# Substitutions in a minibinder against DinB

The target was the damage-inducible protein DinB from Bacillales.

Target sequence: MTRTHHAIEMFDYHIWANKTLFNRLVELQNDVYHQEIQSVFPSISKVVSHMYIVDQLWFHIISGVSMSEALEIEKVETDTRSIEKIVLMFQELYDRYRDLLNNQVDLDEVVVLDTPWAGRRETSLSEMVMHLVTHGSYHRGNITAMLRQMGHPSVTTDLTSYWYADRT

Starting binder sequence: MYEKTLREFLRRFRNAPVSEFPEIREEFKDFVEELRESGDPLYLLALFIYINGEPDSIYAYESILDR

Predicted structure:
Amino acid sequence: MTRTHHAIEMFDYHIWANKTLFNRLVELQNDVYHQEIQSVFPSISKVVSHMYIVDQLWFHIISGVSMSEALEIEKVETDTRSIEKIVLMFQELYDRYRDLLNNQVDLDEVVVLDTPWAGRRETSLSEMVMHLVTHGSYHRGNITAMLRQMGHPSVTTDLTSYWYADRT
Amino acid sequence: MYEKTLREFLRRFRNAPVSEFPEIREEFKDFVEELRESGDPLYLLALFIYINGEPDSIYAYESILDR
């Protein structure tokens, strides 16, 4: 029996973790999602919008688009969307990610990231996936703290919670 | 000339109280658009900084400008 590549397993975790937290945000409704607070991000919706934009950027990079070209792809307006709409946008993006990653022959393949400001770096596709996974965990922490600041319990999305969760 | 303005935005993000971040970020968005329209070589760096969006981490990019 062949085990799934670790990058795919961690990407599955990333999807589960976001779905779990975003389902909590749906329960709390749009007035909490858009509530302004004094924080580094002025609302949870700004954190979620940032998470979507970065996941979208890396989808293009992993697809083989140069960093310069990927940055110039016009971004869909996300800041004012309802929580229900942004959840659908994430589902659509992650369906495309799933197809992309399933079609990769070698996730340990080294590609060159070339940026106009920092130059060239050899990077594997699996390293790029690990970046979006760790970036997601970083910002889910921000959202958890913001929810508690607003007086709402969050949910746990750590990796061990995923190991015992009912994956759907 | 644009480099000086970009450095000033980074300093504002570093030093400003959190309550000012939304205003600074909107001003920075306008500056990124000005760079795009002018074709300035700093455009892609500024856009990358804007997309990453975290005020506390944004000032870390100042070292890139020193290159």
């Amino acid at each position: 029996m062949t085990r799934t590549h670790h990058a795919i397993e961690m990407f599955d975790y990333h999807i589960w973790a976001n779905k779990t937290l975003f389902n909590r945000l749906v329960e709390l409704q749009n007035d909490v999602y858009h509530q302004e607070i004094q924080s580094v991000f002025p609302s949870i919706s700004k954190v979620v919008s940032h998470m979507y934009i970065v996941d979208q950027l890396w989808f293009h990079i992993i697809s083989g688009v140069s960093m310069s070209e990927a940055l110039e792809i016009e971004k869909v307006e996300t800041d004012t969307r309802s929580i229900e709409k942004i959840v659908l946008m994430f589902q659509e993006l992650y369906d495309r990610y799933r197809d992309l990653l399933n079609n990769q022959v070698d996730l340990d393949e080294v590609v060159v990231l070339d940026t106009p400001w920092a130059g060239r770096r050899e990077t594997s596709l699996s390293e790029m996936v690990m970046h979006l996974v760790t970036h997601g965990s970083y910002h889910r922490g921000n959202i958890t703290a913001m929810l508690r600041q607003m007086g709402h319990p969050s949910v746990t999305t750590d990796l061990t919670s995923y190991w015992y969760a009912d994956r759907t | 000339m644009y480099e000086k303005t970009l450095r000033e935005f980074l300093r504002r993000f570093r030093n400003a109280p959190v309550s000012e971040f939304p205003e600074i970020r909107e001003e920075f968005k306008d500056f990124v658009e000005e760079l795009r329209e002018s074709g300035d070589p700093l455009y892609l760096l500024a856009l990358f900084i804007y997309i990453n969006g975290e005020p506390d981490s944004i000032y870390a990019y100042e070292s890139i400008l020193d290159r």

All structures and outcomes described here were predicted computationally, and none was verified by measurement.

## The loop between binder helices 3 and 4, and its flanks

Round 1 applied Ile51Ala, Glu54His and Arg67Met to the starting design, the initial template. Predicted affinity fell sharply. Loop residue Glu54 had rested against target Phe41 and hydrogen-bonded to target Tyr138 and His139, while the other two residues only grazed DinB. The variant could not be placed reliably, leaving its contacts unknown.

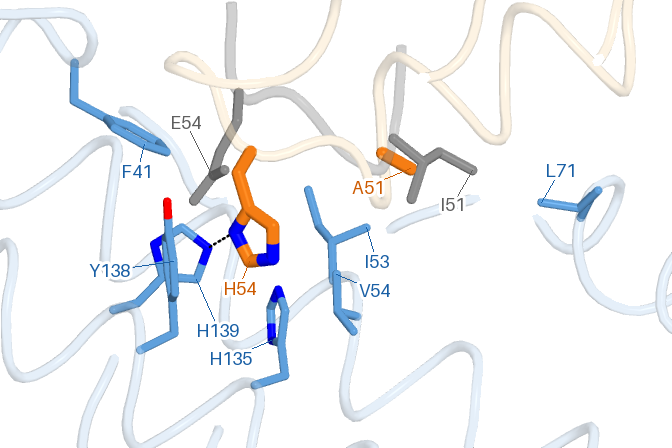
Glu54His and Ile51Ala, with old side chains in gray, new ones in orange, and target residues including Phe41, Tyr138 and His139 in blue. Each close-up shows one of several predicted models, with close polar atoms joined by dashes; the text goes by what most predictions agree on, which may be fewer bonds.

Round 2 combined Glu54Lys, Pro55Ser and Asp56Asn, and predicted affinity fell. Pro55 and Asp56, at the start of helix 4, had both contacted target Val40. No dependable binding mode emerged; altered charge or loss of proline's rigidity may have contributed.

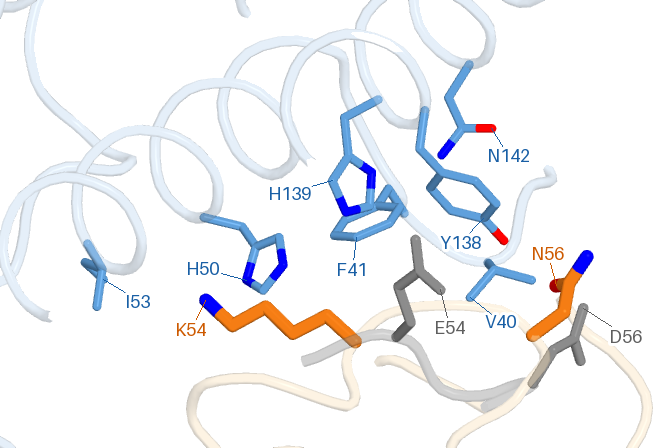
Glu54Lys and Asp56Asn near target Val40, Phe41 and His139.

Ile51Ser and Glu54Val, in round 3, lowered predicted affinity. They made a hydrophobic position on helix 3 polar and an acidic loop position hydrophobic, but the modelled complex was too uncertain to explain the fall.

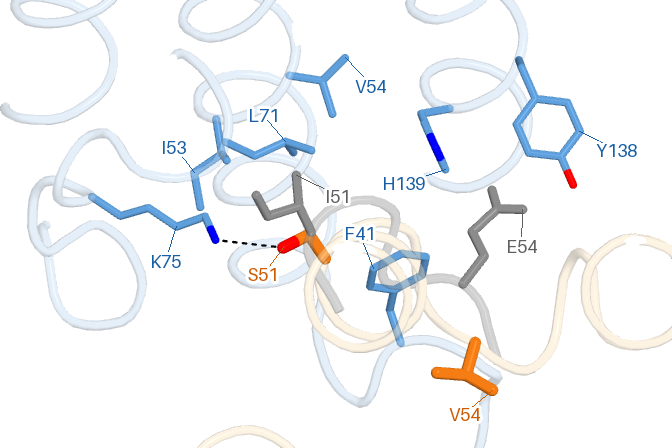
Glu54Val and Ile51Ser with target Phe41, Leu71 and Tyr138.

Round 4 introduced Leu47Met, Glu54Leu and Pro55Val, and predicted affinity fell steeply. Leu47 on helix 3 had leaned on target Leu71, but the new contacts were again unresolved. Every variant so far had replaced Glu54, though never alone. The starting design remained the template.

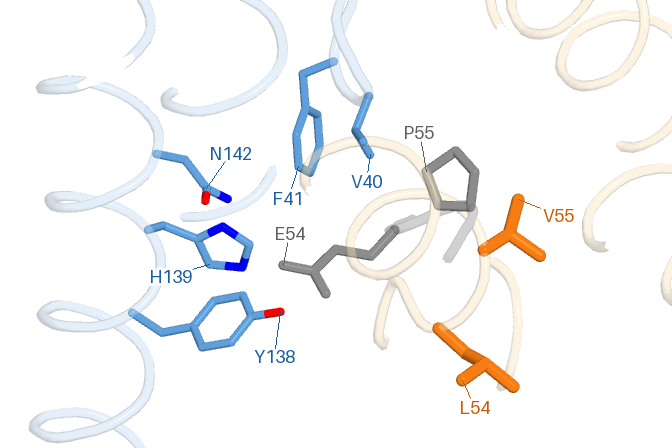
Glu54Leu and Pro55Val, overlaid on the template's pose, near target Val40, Phe41 and Tyr138.

Round 5 paired Ile51Leu with Gly53Pro and left predicted affinity about level. Leu51 made a backbone hydrogen bond to target His50, and Pro53 settled against target Phe41 and His50. Losses may have offset these gains: binder Phe48 left target Leu71, and Glu54 left target Phe41. Neither substitution was kept.

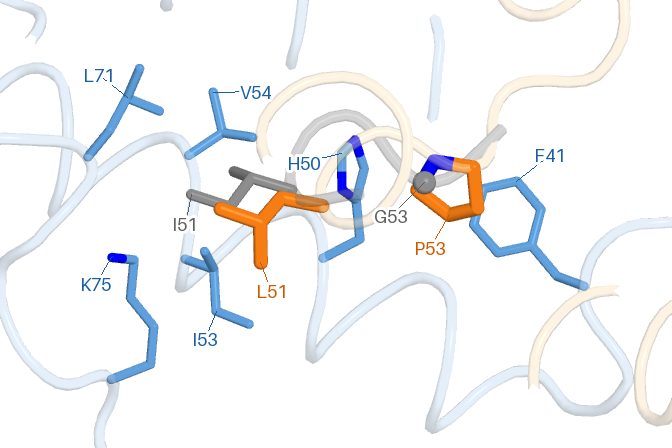
Ile51Leu and Gly53Pro beside target Phe41, His50 and Leu71.

## Binder helix 3 and the neighboring polar contacts

Round 6 brought Leu44Tyr, Asn52Gln and Ser57Gln. Predicted affinity rose, and the variant became the template. On helix 3, Tyr44 kept leucine's contacts with target Ser68, Glu72 and Trp117 and added Pro116. Gln52 hydrogen-bonded to target Trp58 and His131, replacing a backbone bond to target His50. On helix 4, Gln57 bonded to target Tyr138, where serine had lacked a stable partner. Longer reach plausibly helped, though no substitution could be credited individually.

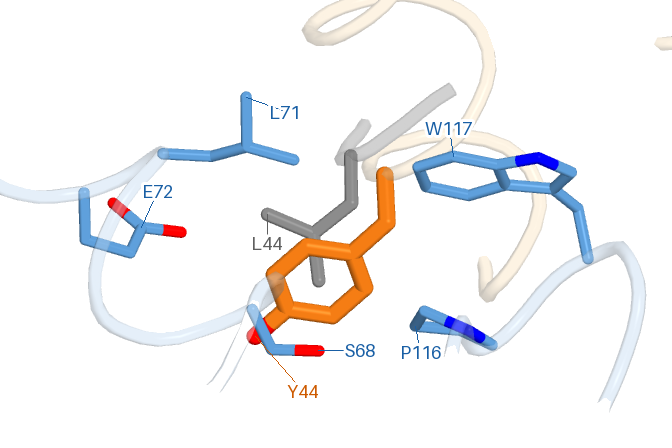
Leu44Tyr among target Ser68, Glu72, Pro116 and Trp117.

With Tyr43Lys, Tyr44Leu and Ile51Gln in round 7, predicted affinity was essentially unchanged. Lys43 replaced tyrosine's hydrogen bond to target Glu72 with a salt bridge, Leu44 kept the same partners as Tyr44, and Gln51 bonded to target Lys75 and the Leu71 backbone. However, binder Leu47, Phe48 and Gln52 lost contacts with target Leu71, Met67 and Trp58, respectively. The exchanges apparently balanced, and the template stood.

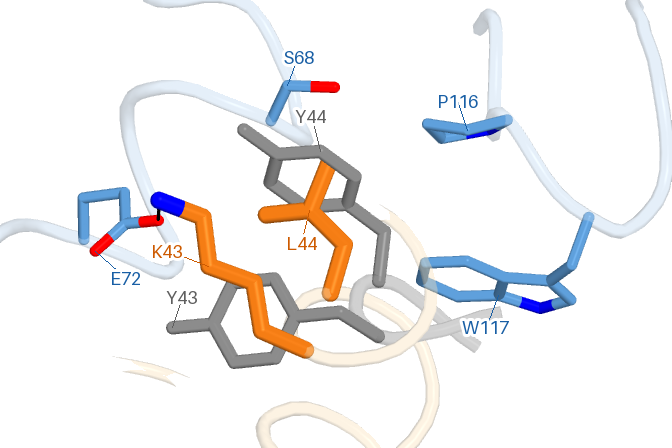
Tyr44Leu and Tyr43Lys facing target Ser68, Glu72 and Trp117.

Round 8 tested Glu54Gly and Arg67Gln, which raised predicted affinity and were carried forward. Glycine gave up glutamate's hydrogen bonds to target His135 and His139, but binder Gln57 now bonded to His139. The binder's terminal residue had no lasting contact before or after. Removing the loop side chain may have made room for Gln57, suggesting that Glu54's bonds were dispensable in this template.

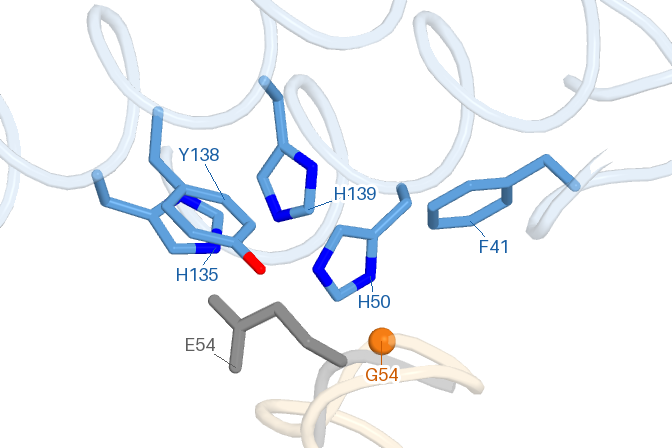
Glu54Gly near target His135, Tyr138 and His139.

## Binder helix 2 and the target's Gln38 to Pro42 loop

Pro17Gln and Val18Ile made up round 9, and predicted affinity fell. Binder position 17, just before helix 2, had no persistent partner either way. Val18 had touched target Gln38, Ser39 and Val40, whereas isoleucine missed Val40, perhaps because the larger side chain fitted less well.

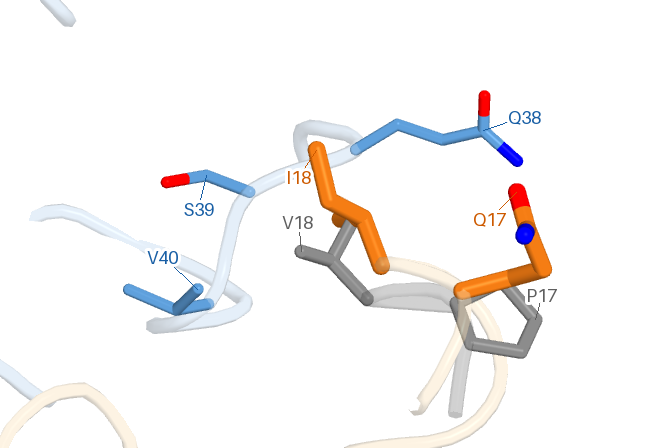
Val18Ile and Pro17Gln with target Gln38, Ser39 and Val40.

Round 10 combined Pro22Ile, Gly53Arg and Gln57Leu, producing a large fall in predicted affinity. Arg53 formed salt bridges with target Glu77 and Asp79, and position 22 moved from target Pro42 to Lys46. The binder shifted, taking its Val18 and Phe21 off target Val40, while Leu57 could not keep glutamine's hydrogen bond to target His139. The new charge pairs seemingly did not compensate for the displaced interface.

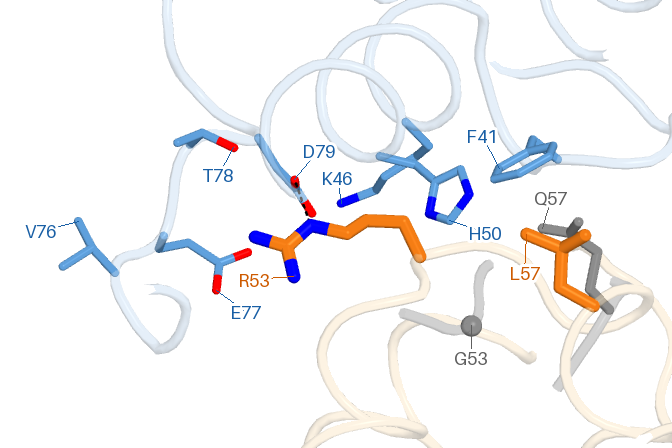
Gly53Arg and Gln57Leu near target Phe41, Glu77 and Asp79, with the old binder overlaid on the new pose.

## The packing face of binder helix 3

In round 11, Tyr44His, Leu45Glu and Ile51Val lowered predicted affinity greatly. His44 hydrogen-bonded to target Glu72 but lost Pro116 and Trp117, and Glu45 also lost leucine's contact with target Trp117. Val51 gained packing against target Leu71. Uncovering the tryptophan and placing a charge nearby was a likely cost.

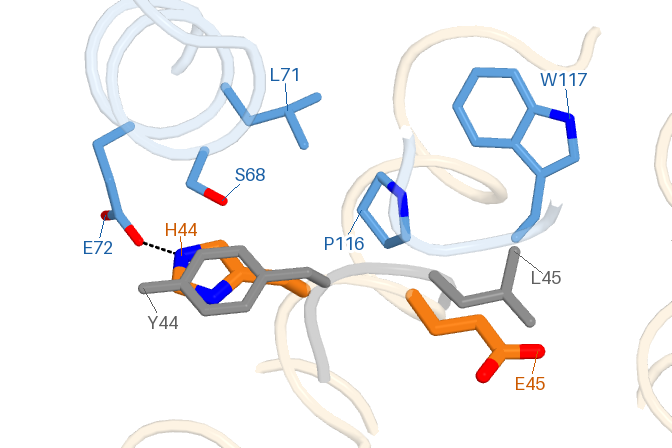
Tyr44His and Leu45Glu beside target Glu72, Pro116 and Trp117.

Round 12 tried Pro22Ile, Leu45Gln and Gln52Leu; predicted affinity fell far below the template's. Ile22 lost proline's contact with target Pro42, and Gln45 still met target Trp117, though with a more polar side chain. Leu52 lay against target Val54 and Leu57 but could not hydrogen-bond to target Trp58 or His131, possibly leaving those polar groups unsatisfied.

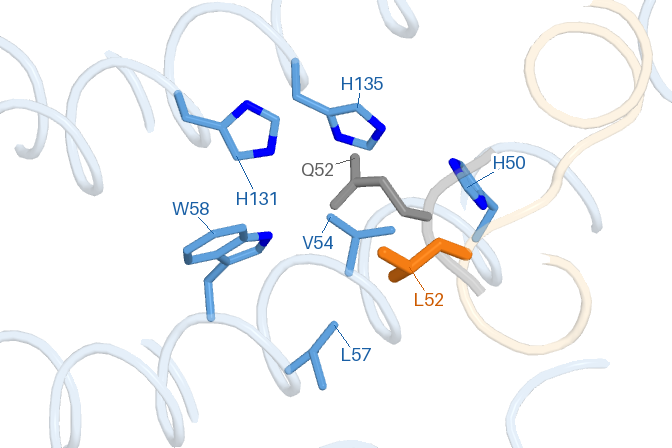
Gln52Leu among target Val54, Leu57, Trp58 and His131.

Leu47Met, Gly54Lys and Pro55Lys followed in round 13, and predicted affinity dropped steeply. In the template, Leu47 had contacted target Leu71 and Pro55 target Phe41. The variant had no trustworthy placement, so contacts offered no explanation, although adjacent lysines might have disturbed the turn into helix 4.

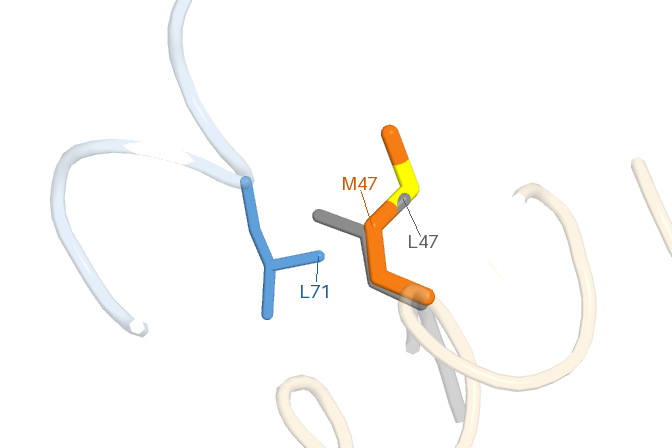
Leu47Met, overlaid on the template's pose, beside target Leu71.

## The interface edges and the binder's connecting loop

Round 14 paired Val18Leu with Gln67Met. The fall in predicted affinity was large. Leu18 kept target Ser39 and Val40 but lost Gln38, while the binder's terminal methionine gained target Ala118. These modest changes hardly explained the size of the fall, though, as in round 9, enlarging Val18 cost a loop contact.

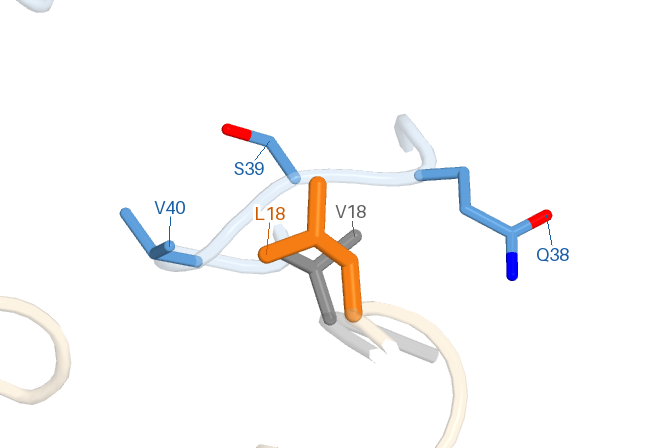
Val18Leu against target Gln38, Ser39 and Val40.

Round 15 made Tyr43Gln, Gln52Asn and Gly54Arg, and predicted affinity fell heavily. Tyr43 had hydrogen-bonded to target Glu72, and Gln52 to target Trp58 and His131. Shorter reach at position 52 or crowding at 54 could have mattered, but no reliable complex was available to show it.

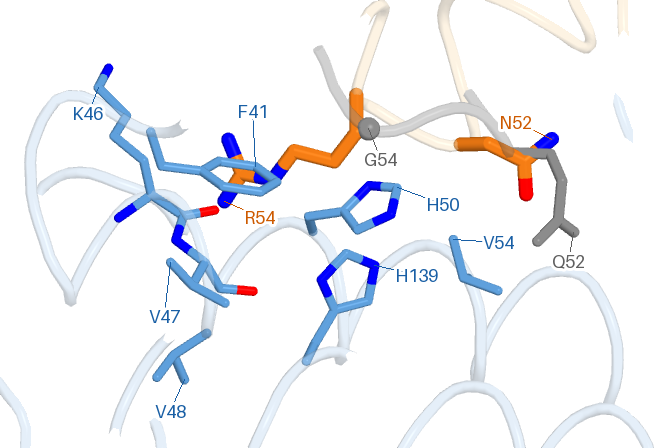
Gln52Asn and Gly54Arg, overlaid on the template's pose, near target Phe41, His50 and His139.

Round 16 introduced Ile24Leu, Gly53Ala and Ile64Leu. Predicted affinity rose, and all three were kept. Position 24 on helix 2 still lacked a stable target contact, while Ala53 and Leu64 only brushed target His50 and Trp117, respectively, as their predecessors had. Binder Ile51 gained packing against target Lys75. The contacts explained little; a stiffer loop or better internal packing was possible.

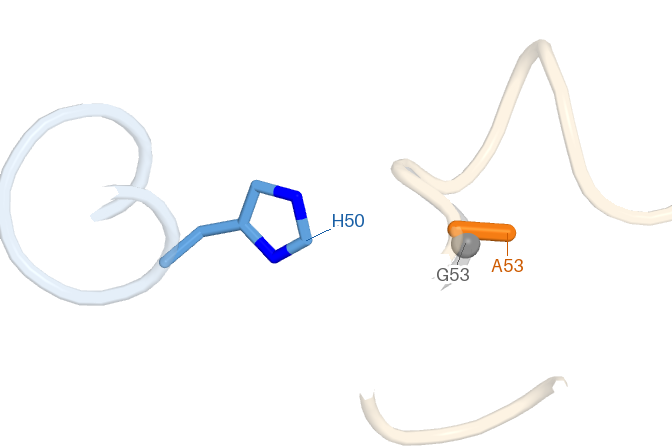
Gly53Ala beside target His50.

## The whole interface

The round 16 design was the best overall, with predicted affinity far above the start and a confidently modelled interface. It carried Ile24Leu, Leu44Tyr, Asn52Gln, Gly53Ala, Glu54Gly, Ser57Gln, Ile64Leu and Arg67Gln.

Final binder sequence: MYEKTLREFLRRFRNAPVSEFPELREEFKDFVEELRESGDPLYYLALFIYIQAGPDQIYAYESLLDQ

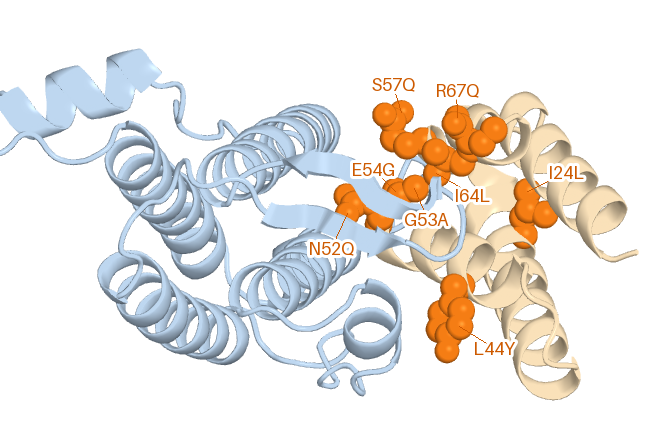
The final complex, with the target in pale blue, the binder in pale orange and substituted side chains as orange spheres.

Because substitutions always came in groups, individual preferences remained inferences. The predictions favored an aromatic and hydrophobic face on binder helix 3: Tyr44, Leu45 and Phe48 around target Trp117, with Leu47 and Phe48 on target Leu71. Alongside, binder Tyr43 met target Glu72 and Ile51 met target Lys75, although Lys43, Leu44 and Gln51 were tolerated together. Long, neutral hydrogen-bonding side chains suited binder positions 52 and 57, where glutamines reached target Trp58 and Tyr138. Compact Val18 and Pro22, together with Phe21, Pro55 and Asp56, held the target's Ser39 to Pro42 stretch, and small residues fared best at binder positions 53 and 54.

The predictions disfavored variants that enlarged binder Val18, replaced Pro22 or Pro55, made Leu45 polar, exchanged Gln52 or Gln57 for leucine, or put basic or hydrophobic side chains at position 54. They also favored preserving the existing packing over adding salt bridges in a shifted pose.